# Editing a nanobody against an Oxynema phage tail assembly protein

The target, a phage tail assembly protein from Oxynema (possibly one domain of it): MLDREIEFTLPKGVIDASGRLHRHGTMRPITGEDEIYVTRDRRVREEPAYATFVILSRAIVELGTLDRITPQQLEELFLADFIYLQEQFNELNQELVRFSELGEW

The starting binder, a nanobody: QVQLAESGGGLVQPGGSLRLSCSASGGTSGILLIGWYRQAPGKQRELVASINWLYGSLTNYADSVKGRFTISRDNVEKRVYLEMNNLKPEDTAVYYCNAELVRSDYWGQGTQVTVSS

Here is the predicted structure of the unmutated complex.
Amino acid sequence: MLDREIEFTLPKGVIDASGRLHRHGTMRPITGEDEIYVTRDRRVREEPAYATFVILSRAIVELGTLDRITPQQLEELFLADFIYLQEQFNELNQELVRFSELGEW
Amino acid sequence: QVQLAESGGGLVQPGGSLRLSCSASGGTSGILLIGWYRQAPGKQRELVASINWLYGSLTNYADSVKGRFTISRDNVEKRVYLEMNNLKPEDTAVYYCNAELVRSDYWGQGTQVTVSS
Repeated sequence: MLDREIEFTLPKGVIDASGRLHRHGTMRPITGEDEIYVTRDRRVREEPAYATFVILSRAIVELGTLDRITPQQLEELFLADFIYLQEQFNELNQELVRFSELGEW
Repeated sequence: QVQLAESGGGLVQPGGSLRLSCSASGGTSGILLIGWYRQAPGKQRELVASINWLYGSLTNYADSVKGRFTISRDNVEKRVYLEMNNLKPEDTAVYYCNAELVRSDYWGQGTQVTVSS
């Protein structure tokens, strides 16, 4: 449960430099270490809104054949894909809180 | 398209408290940050506090309000709150709710906060 990844499929997808379309990926829950990483980011300190892209880049384990997606690549997403990822992140991290509370029973 | 409505402003004595509320409606998908700015007469609008829409523990405060103001959010009710404690005359301003998206900002119409004896 705590190590659980979810699979997702982007509505539009990312096209890489070779012209390949990447739609399928996996996302993991955020940890306290990820929060520290995000708050130390230089651009986040100057532009708090950038934190959203940094935290999503930490949560995405893979996207297509991309080993690691960068915050800059997330800035380039179609808006529909970005909104979709925000929804997946919220559901995943909200679901873990509920399971933890129930499991503590 | 995001629509924002502020409430909770008013007149309060120094040392008092107020709670501002911002209700977000319409297309709230894609919000990156939501927060509070304030503008006193003759001054530029300045950030007071902001909270990340996706991850609510990521907050930012102006130095002048740290320790006195607390921002929080309720994404189910689509509301953002500013708890303002130990208010000072220099906190007097119109307070605006702002939602920052990838390509646009939306602003509320503002609520007056006046701190005076």

The site is mostly helical. Binder L32 and L33 in CDR1, the first binding loop, cover target P48, A49, T52 and F82, while the loop's backbone hydrogen-bonds to target Q86. In CDR2, binder L54 lies against target L56, Q86 and F89, binder N52 hydrogen-bonds to target T52, and binder Y55 and S57 hydrogen-bond to target E35. CDR3 places binder V102 against target F82.

Every structure and outcome here is a computed prediction, not a laboratory measurement. Numbering runs sequentially along each chain and follows no antibody scheme. Each variant edits the incumbent, the best binder so far, and its edits are kept only if it beats that incumbent.

## L33M/E100I

L33M/E100I is predicted to bind far more weakly than the starting design. Binder L33 rests on target P48 and A49, and binder E100 grazes A49. The variant cannot be placed reliably, so its contacts are unknown, and either the more flexible methionine or the replacement of a charge with isoleucine could be responsible.

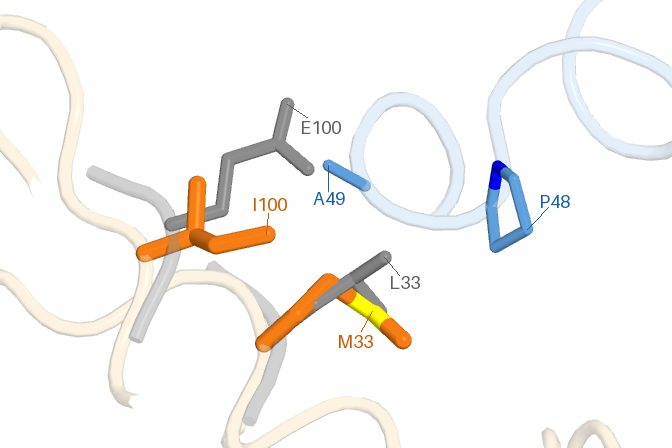
L33M/E100I beside target P48 and A49, with old side chains gray, new ones orange and target residues blue. Throughout, dashed lines are the polar contacts of just the one model drawn; the discussion ignores those that don't recur across predictions.

## L32Q

L32Q is far inferior by the score. Binder L32 sits among target A49, T52 and F82, and with glutamine there no dependable complex emerges. In this background, a polar amide may not repay the cost of shedding water to enter a largely nonpolar patch.

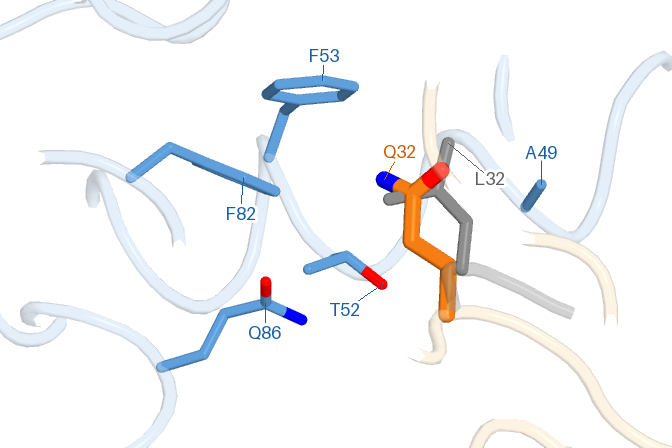
L32Q with target A49, T52, F53, F82 and Q86.

## L32G/L33Q/Y55F

Predicted binding is much worse for L32G/L33Q/Y55F. The edits remove both CDR1 leucines around target A49, along with the binder Y55 hydroxyl that can hydrogen-bond to target E35. The binding mode becomes uncertain, and these losses cannot be weighed separately.

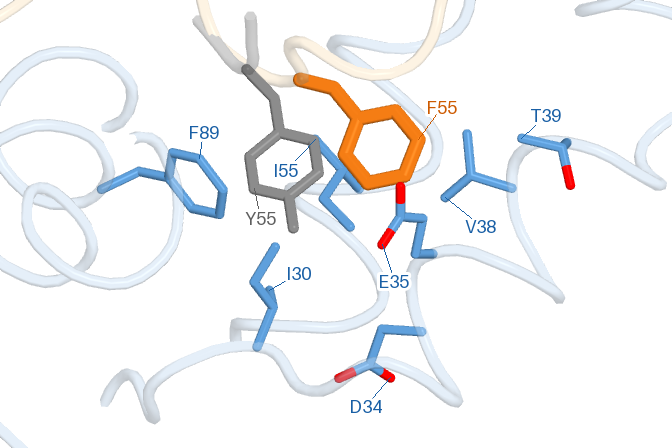
Y55F with target I30, E35, I55 and their neighbors.

## L32H

With L32H, the binder is predicted to bind far more weakly. Again there is no trustworthy placement. A flat, polar imidazole is probably a poor substitute for leucine against target A49, T52 and F82.

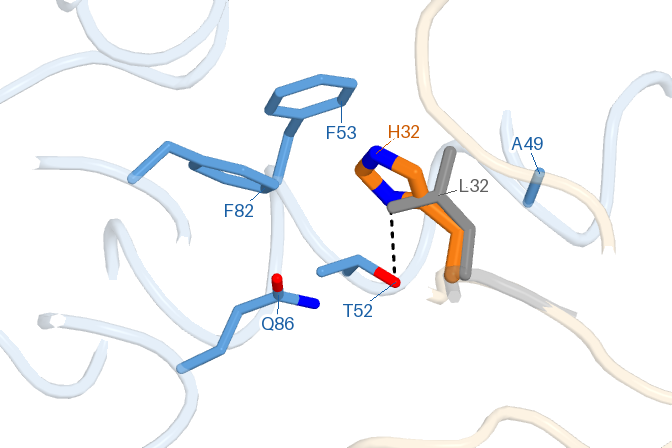
L32H with target A49, T52, F53, F82 and Q86.

## Y55L/V102P

Y55L/V102P is predicted to bind more tightly and becomes the incumbent. Binder L55 still lies against target E35 and I55, but gives up tyrosine's hydrogen bond to E35 and its contact with target I30. Binder P102 meets target F82 as valine does. Leucine may fit more easily, or proline may stiffen CDR3; either way, the lost hydrogen bond is dispensable here.

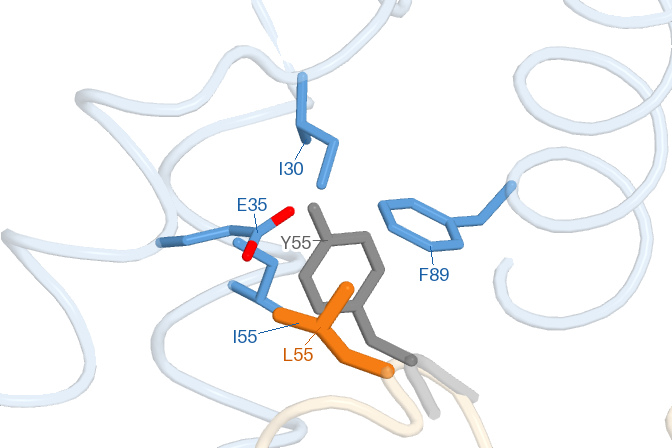
Y55L with target I30, E35, I55 and F89.

## L55Y/L58M

By the score, L55Y/L58M is much inferior to the new incumbent. The restored tyrosine regains target I30 and the bond to target E35, while binder residue 58 moves from target V38 to A51. The nanobody shifts, losing its S57 hydrogen bond to target E35 and its N60 contact with target P48. Recovering one bond apparently does not offset the wider disturbance, which either edit could cause.

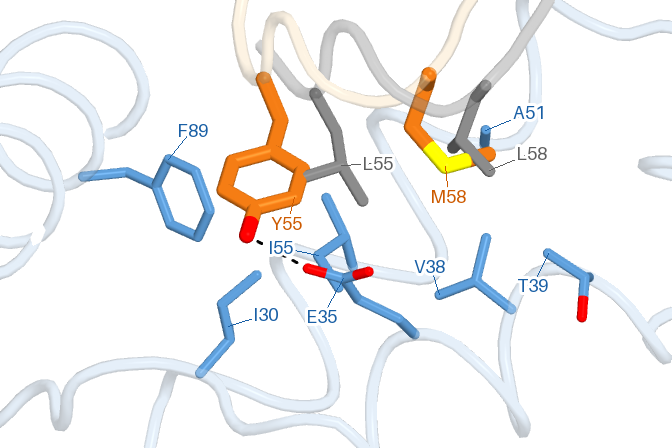
L55Y/L58M with target residues including I30, E35, V38 and A51.

## G30H/S50T/L54V

G30H/S50T/L54V is predicted to bind far worse. The shorter binder V54 keeps target Q86 and F89 but no longer reaches target T52 or L56. Binder H30 leans on target I83, and the backbone bond to target Q86 passes from binder residue 30 to S29, which also meets target E87. Binder residues 50 and 60 both lose target P48. Thinner packing at binder position 54 is one plausible cause among several.

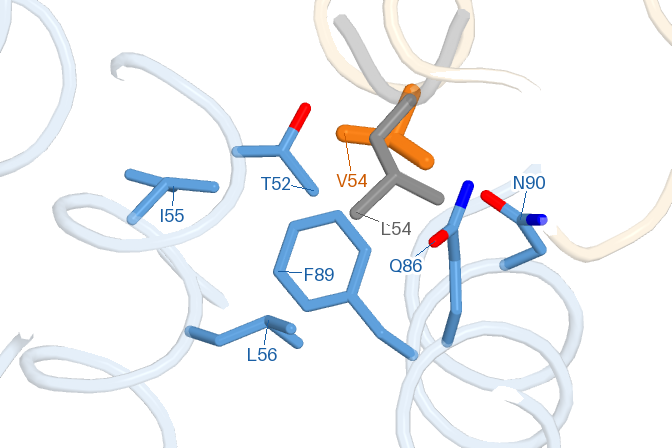
L54V with target T52, I55, L56, Q86, F89 and N90.

## S50G

S50G alone makes predicted binding much weaker. Binder S50 only brushes target P48, yet with glycine that contact disappears, the nanobody shifts, and binder N60 also leaves P48. Serine may support the base of CDR2, a role that its slight target contact would not reveal.

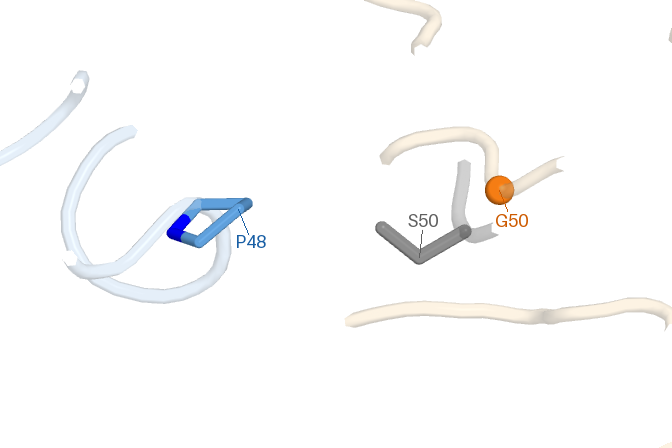
S50G beside target P48.

## G56P

G56P is superior by the score and is carried forward. Neither glycine nor proline makes lasting contact with the target, but neighboring binder L55 gains target V38. Proline restricts backbone rotation, so it may hold the CDR2 turn in a shape that presents L55 well.

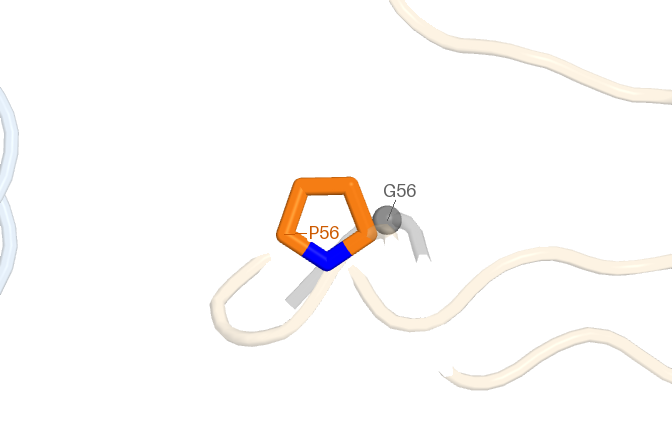
G56P, with no target residue close enough to draw.

## G30N/L32Q/L55F

The variant G30N/L32Q/L55F is predicted to bind far more weakly. It docks differently: binder residue 32 leaves target A49, T52, F53 and F82 and merely skims target S100 and E101. Binder residue 30 loses its backbone bond to target Q86, and binder F55 retains only a glancing contact with target E35. Both loops lose their footing, and no single edit can be blamed.

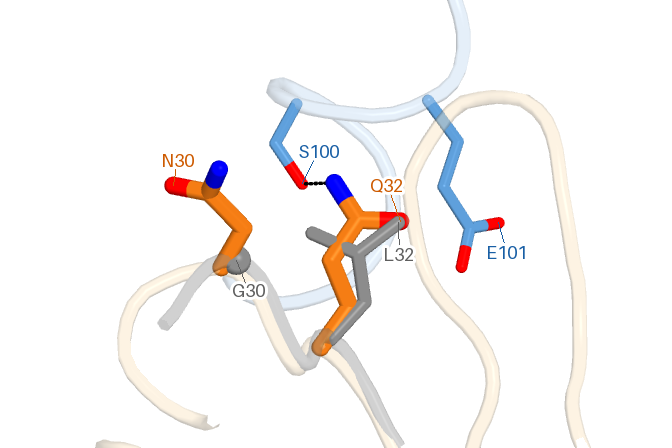
L32Q and G30N near target S100 and E101, with the old binder laid onto the new pose.

## L32F/S57G

L32F/S57G comes out far inferior by the score. Binder F32 touches the same four target residues as leucine, while binder G57 loses serine's hydrogen bond to target E35. The missing hydroxyl is the visible loss, although a looser turn or a crowded phenyl ring could also matter.

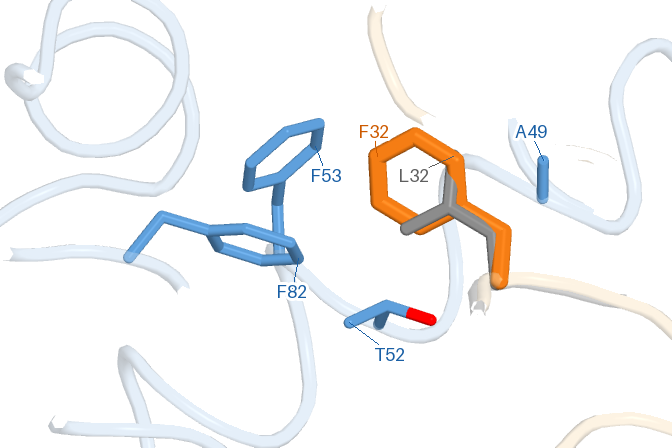
L32F with target A49, T52, F53 and F82.

## N52H/W53Y

N52H/W53Y is predicted to bind better, and both edits join the incumbent. Binder H52 keeps asparagine's hydrogen bond to target T52, adds one to that residue's backbone, and nestles against target A51 and T52. Binder Y53 lightly touches target Q86 and N90, where tryptophan grazes only Q86. Histidine's combination of ring surface and polar nitrogens is the likelier explanation, but it is not tested alone.

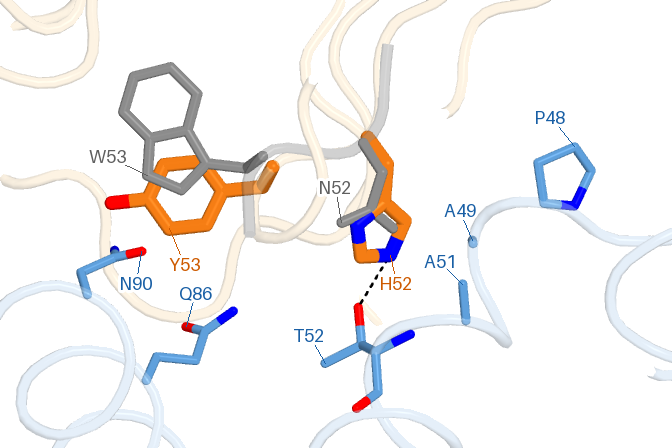
N52H/W53Y with target P48, A49, A51, T52, Q86 and N90.

## L33F/Y53R

For L33F/Y53R, predicted binding is far worse. Binder F33 stays on target P48 and A49, while binder R53 abandons target Q86 and N90 for W105. Extra bulk or a redirected, charged side chain might be costly, but the contacts do not clearly explain so large a drop.

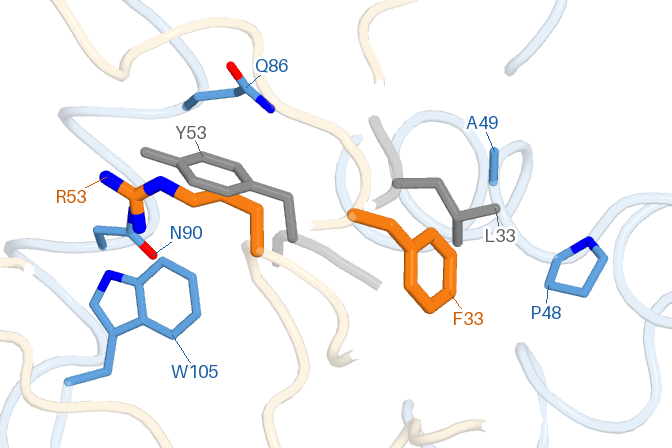
L33F/Y53R with target P48, A49, Q86, N90 and W105.

## L32Q on the current incumbent

This time L32Q is predicted to bind about as well as the incumbent, and it is not kept. Binder Q32 loses target F53 but holds target A49, T52 and F82, adding a hydrogen bond to the A49 backbone. The same edit is very damaging in the starting design. Perhaps the intervening edits steady the interface enough for the amide to find a partner.

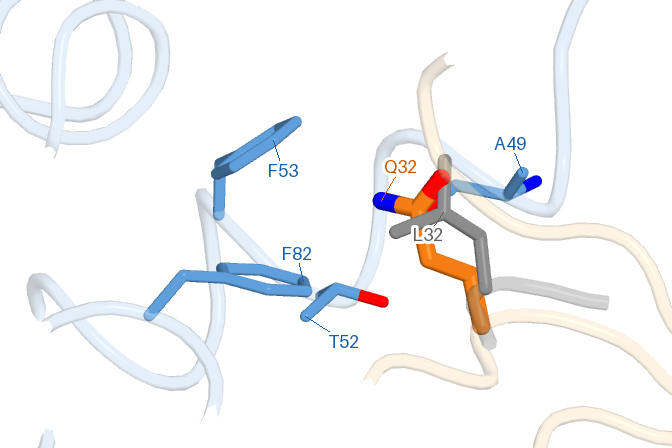
L32Q with target A49, T52, F53 and F82.

## L32Q/I34M/E100K

L32Q/I34M/E100K is predicted to bind more tightly and takes over as incumbent. Binder Q32 again gives up target F53, but now hydrogen-bonds to both target T52 and the A49 backbone. Binder K100 settles against target A49, which glutamate only grazes. Binder residue 34 has no persistent target contact before or after, and binder G30 loses its bond to target Q86. Since L32Q alone is neutral, the gain appears to need at least one of the other edits.

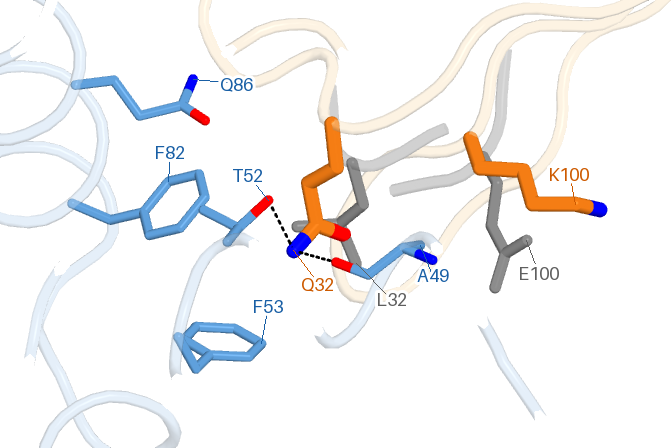
L32Q and E100K with target A49, T52, F53, F82 and Q86.

## G30L

G30L is inferior by the score. Glycine skims target F82, I83 and Q86, whereas leucine presses on target L79 and F82. Binder S29 and Q32 gain hydrogen bonds to target Q86, but Q32 loses its bond to the target A49 backbone and binder Y53 loses its packing against Q86. The added bulk seems to rearrange the loop at a net cost.

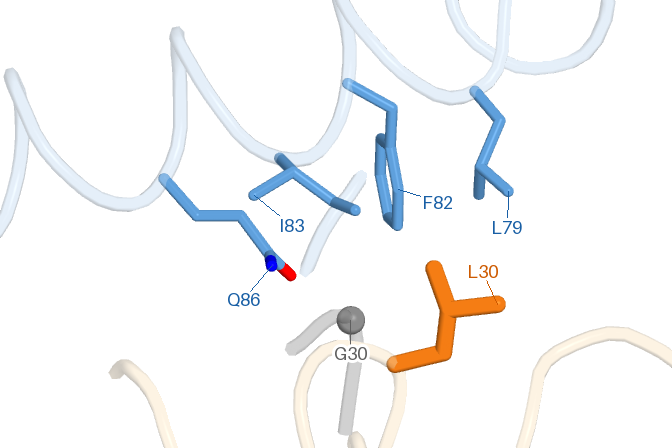
G30L with target L79, F82, I83 and Q86.

## Q32Y/L55W

Q32Y/L55W is predicted to bind much more weakly. Binder Y32 reaches target F53 but lacks both of glutamine's hydrogen bonds. Binder W55 leaves target E35, V38 and I55 for target I30, N93 and V97, with a backbone bond to target N90. As the nanobody shifts, its H52 loses target A51 and trades the backbone bond with target T52 for one with P48, where binder N60 replaces L33 as a packing partner. Together, the two large rings probably do not fit the incumbent's arrangement.

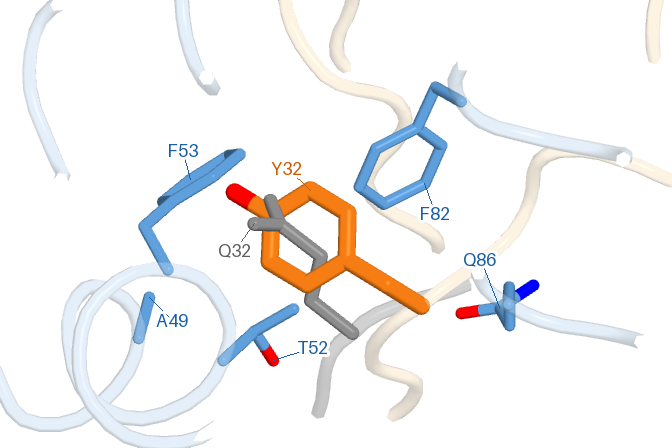
Q32Y with target A49, T52, F53, F82 and Q86.

## L33Y/L58H

L33Y/L58H is predicted to bind far worse. In the incumbent, binder L33 covers target P48 and A49, and binder L58 lightly touches target T39, V44, P48 and A51. Polar rings may suit these mostly nonpolar surfaces poorly, but the variant yields no reliable complex to show which edit matters.

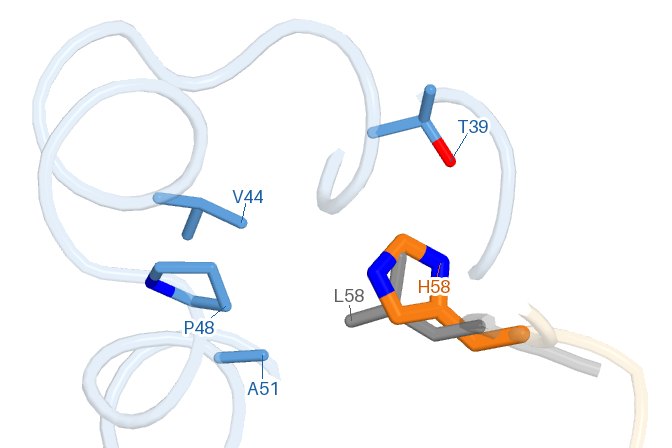
L58H with target T39, V44, P48 and A51.

## The resulting design

The best design overall: QVQLAESGGGLVQPGGSLRLSCSASGGTSGIQLMGWYRQAPGKQRELVASIHYLLPSLTNYADSVKGRFTISRDNVEKRVYLEMNNLKPEDTAVYYCNAKLPRSDYWGQGTQVTVSS

It carries L32Q/I34M/N52H/W53Y/Y55L/G56P/E100K/V102P and is predicted to bind far better than the start, with a confidently modelled interface. In that complex, binder Y53 also hydrogen-bonds to target N90, and binder N75 in the framework touches target E101.

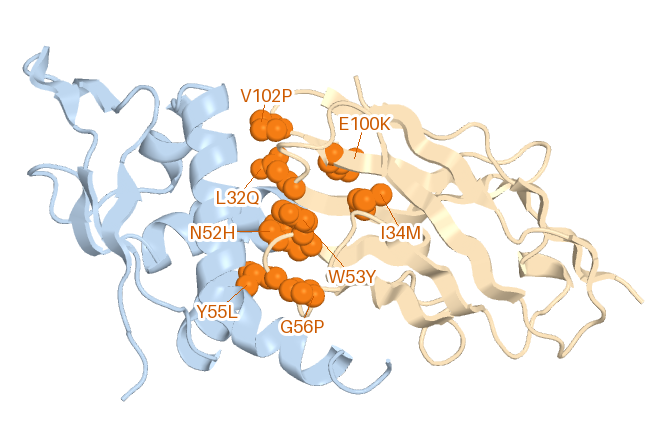
The final complex, with the target pale blue, the binder pale orange and side chains that differ from the start as orange spheres.

## What this target wants from a binder

Around target P48, A49, T52 and F82, the predictions favor close packing with well-placed hydrogen bonds. That means leucine at binder position 33, histidine at 52, and leucine at 32 or, once the other loop edits are present, glutamine. Binder K100 and P102 border this patch, though neither is tested alone.

Along the neighboring helices, they favor binder L54 against target L56 and F89, binder L55 against target V38 and I55, and the binder S57 hydroxyl for target E35. Binder Y53 and the I31 backbone engage target Q86, and proline at binder position 56 helps without steady contact of its own.

The predictions disfavor histidine at binder position 32, glycine at 50 and leucine at 30. Variants that introduce aromatic rings at binder positions 32, 33 or 55, or shorten 54 or 57, also fare poorly, although most of that evidence comes from combined edits.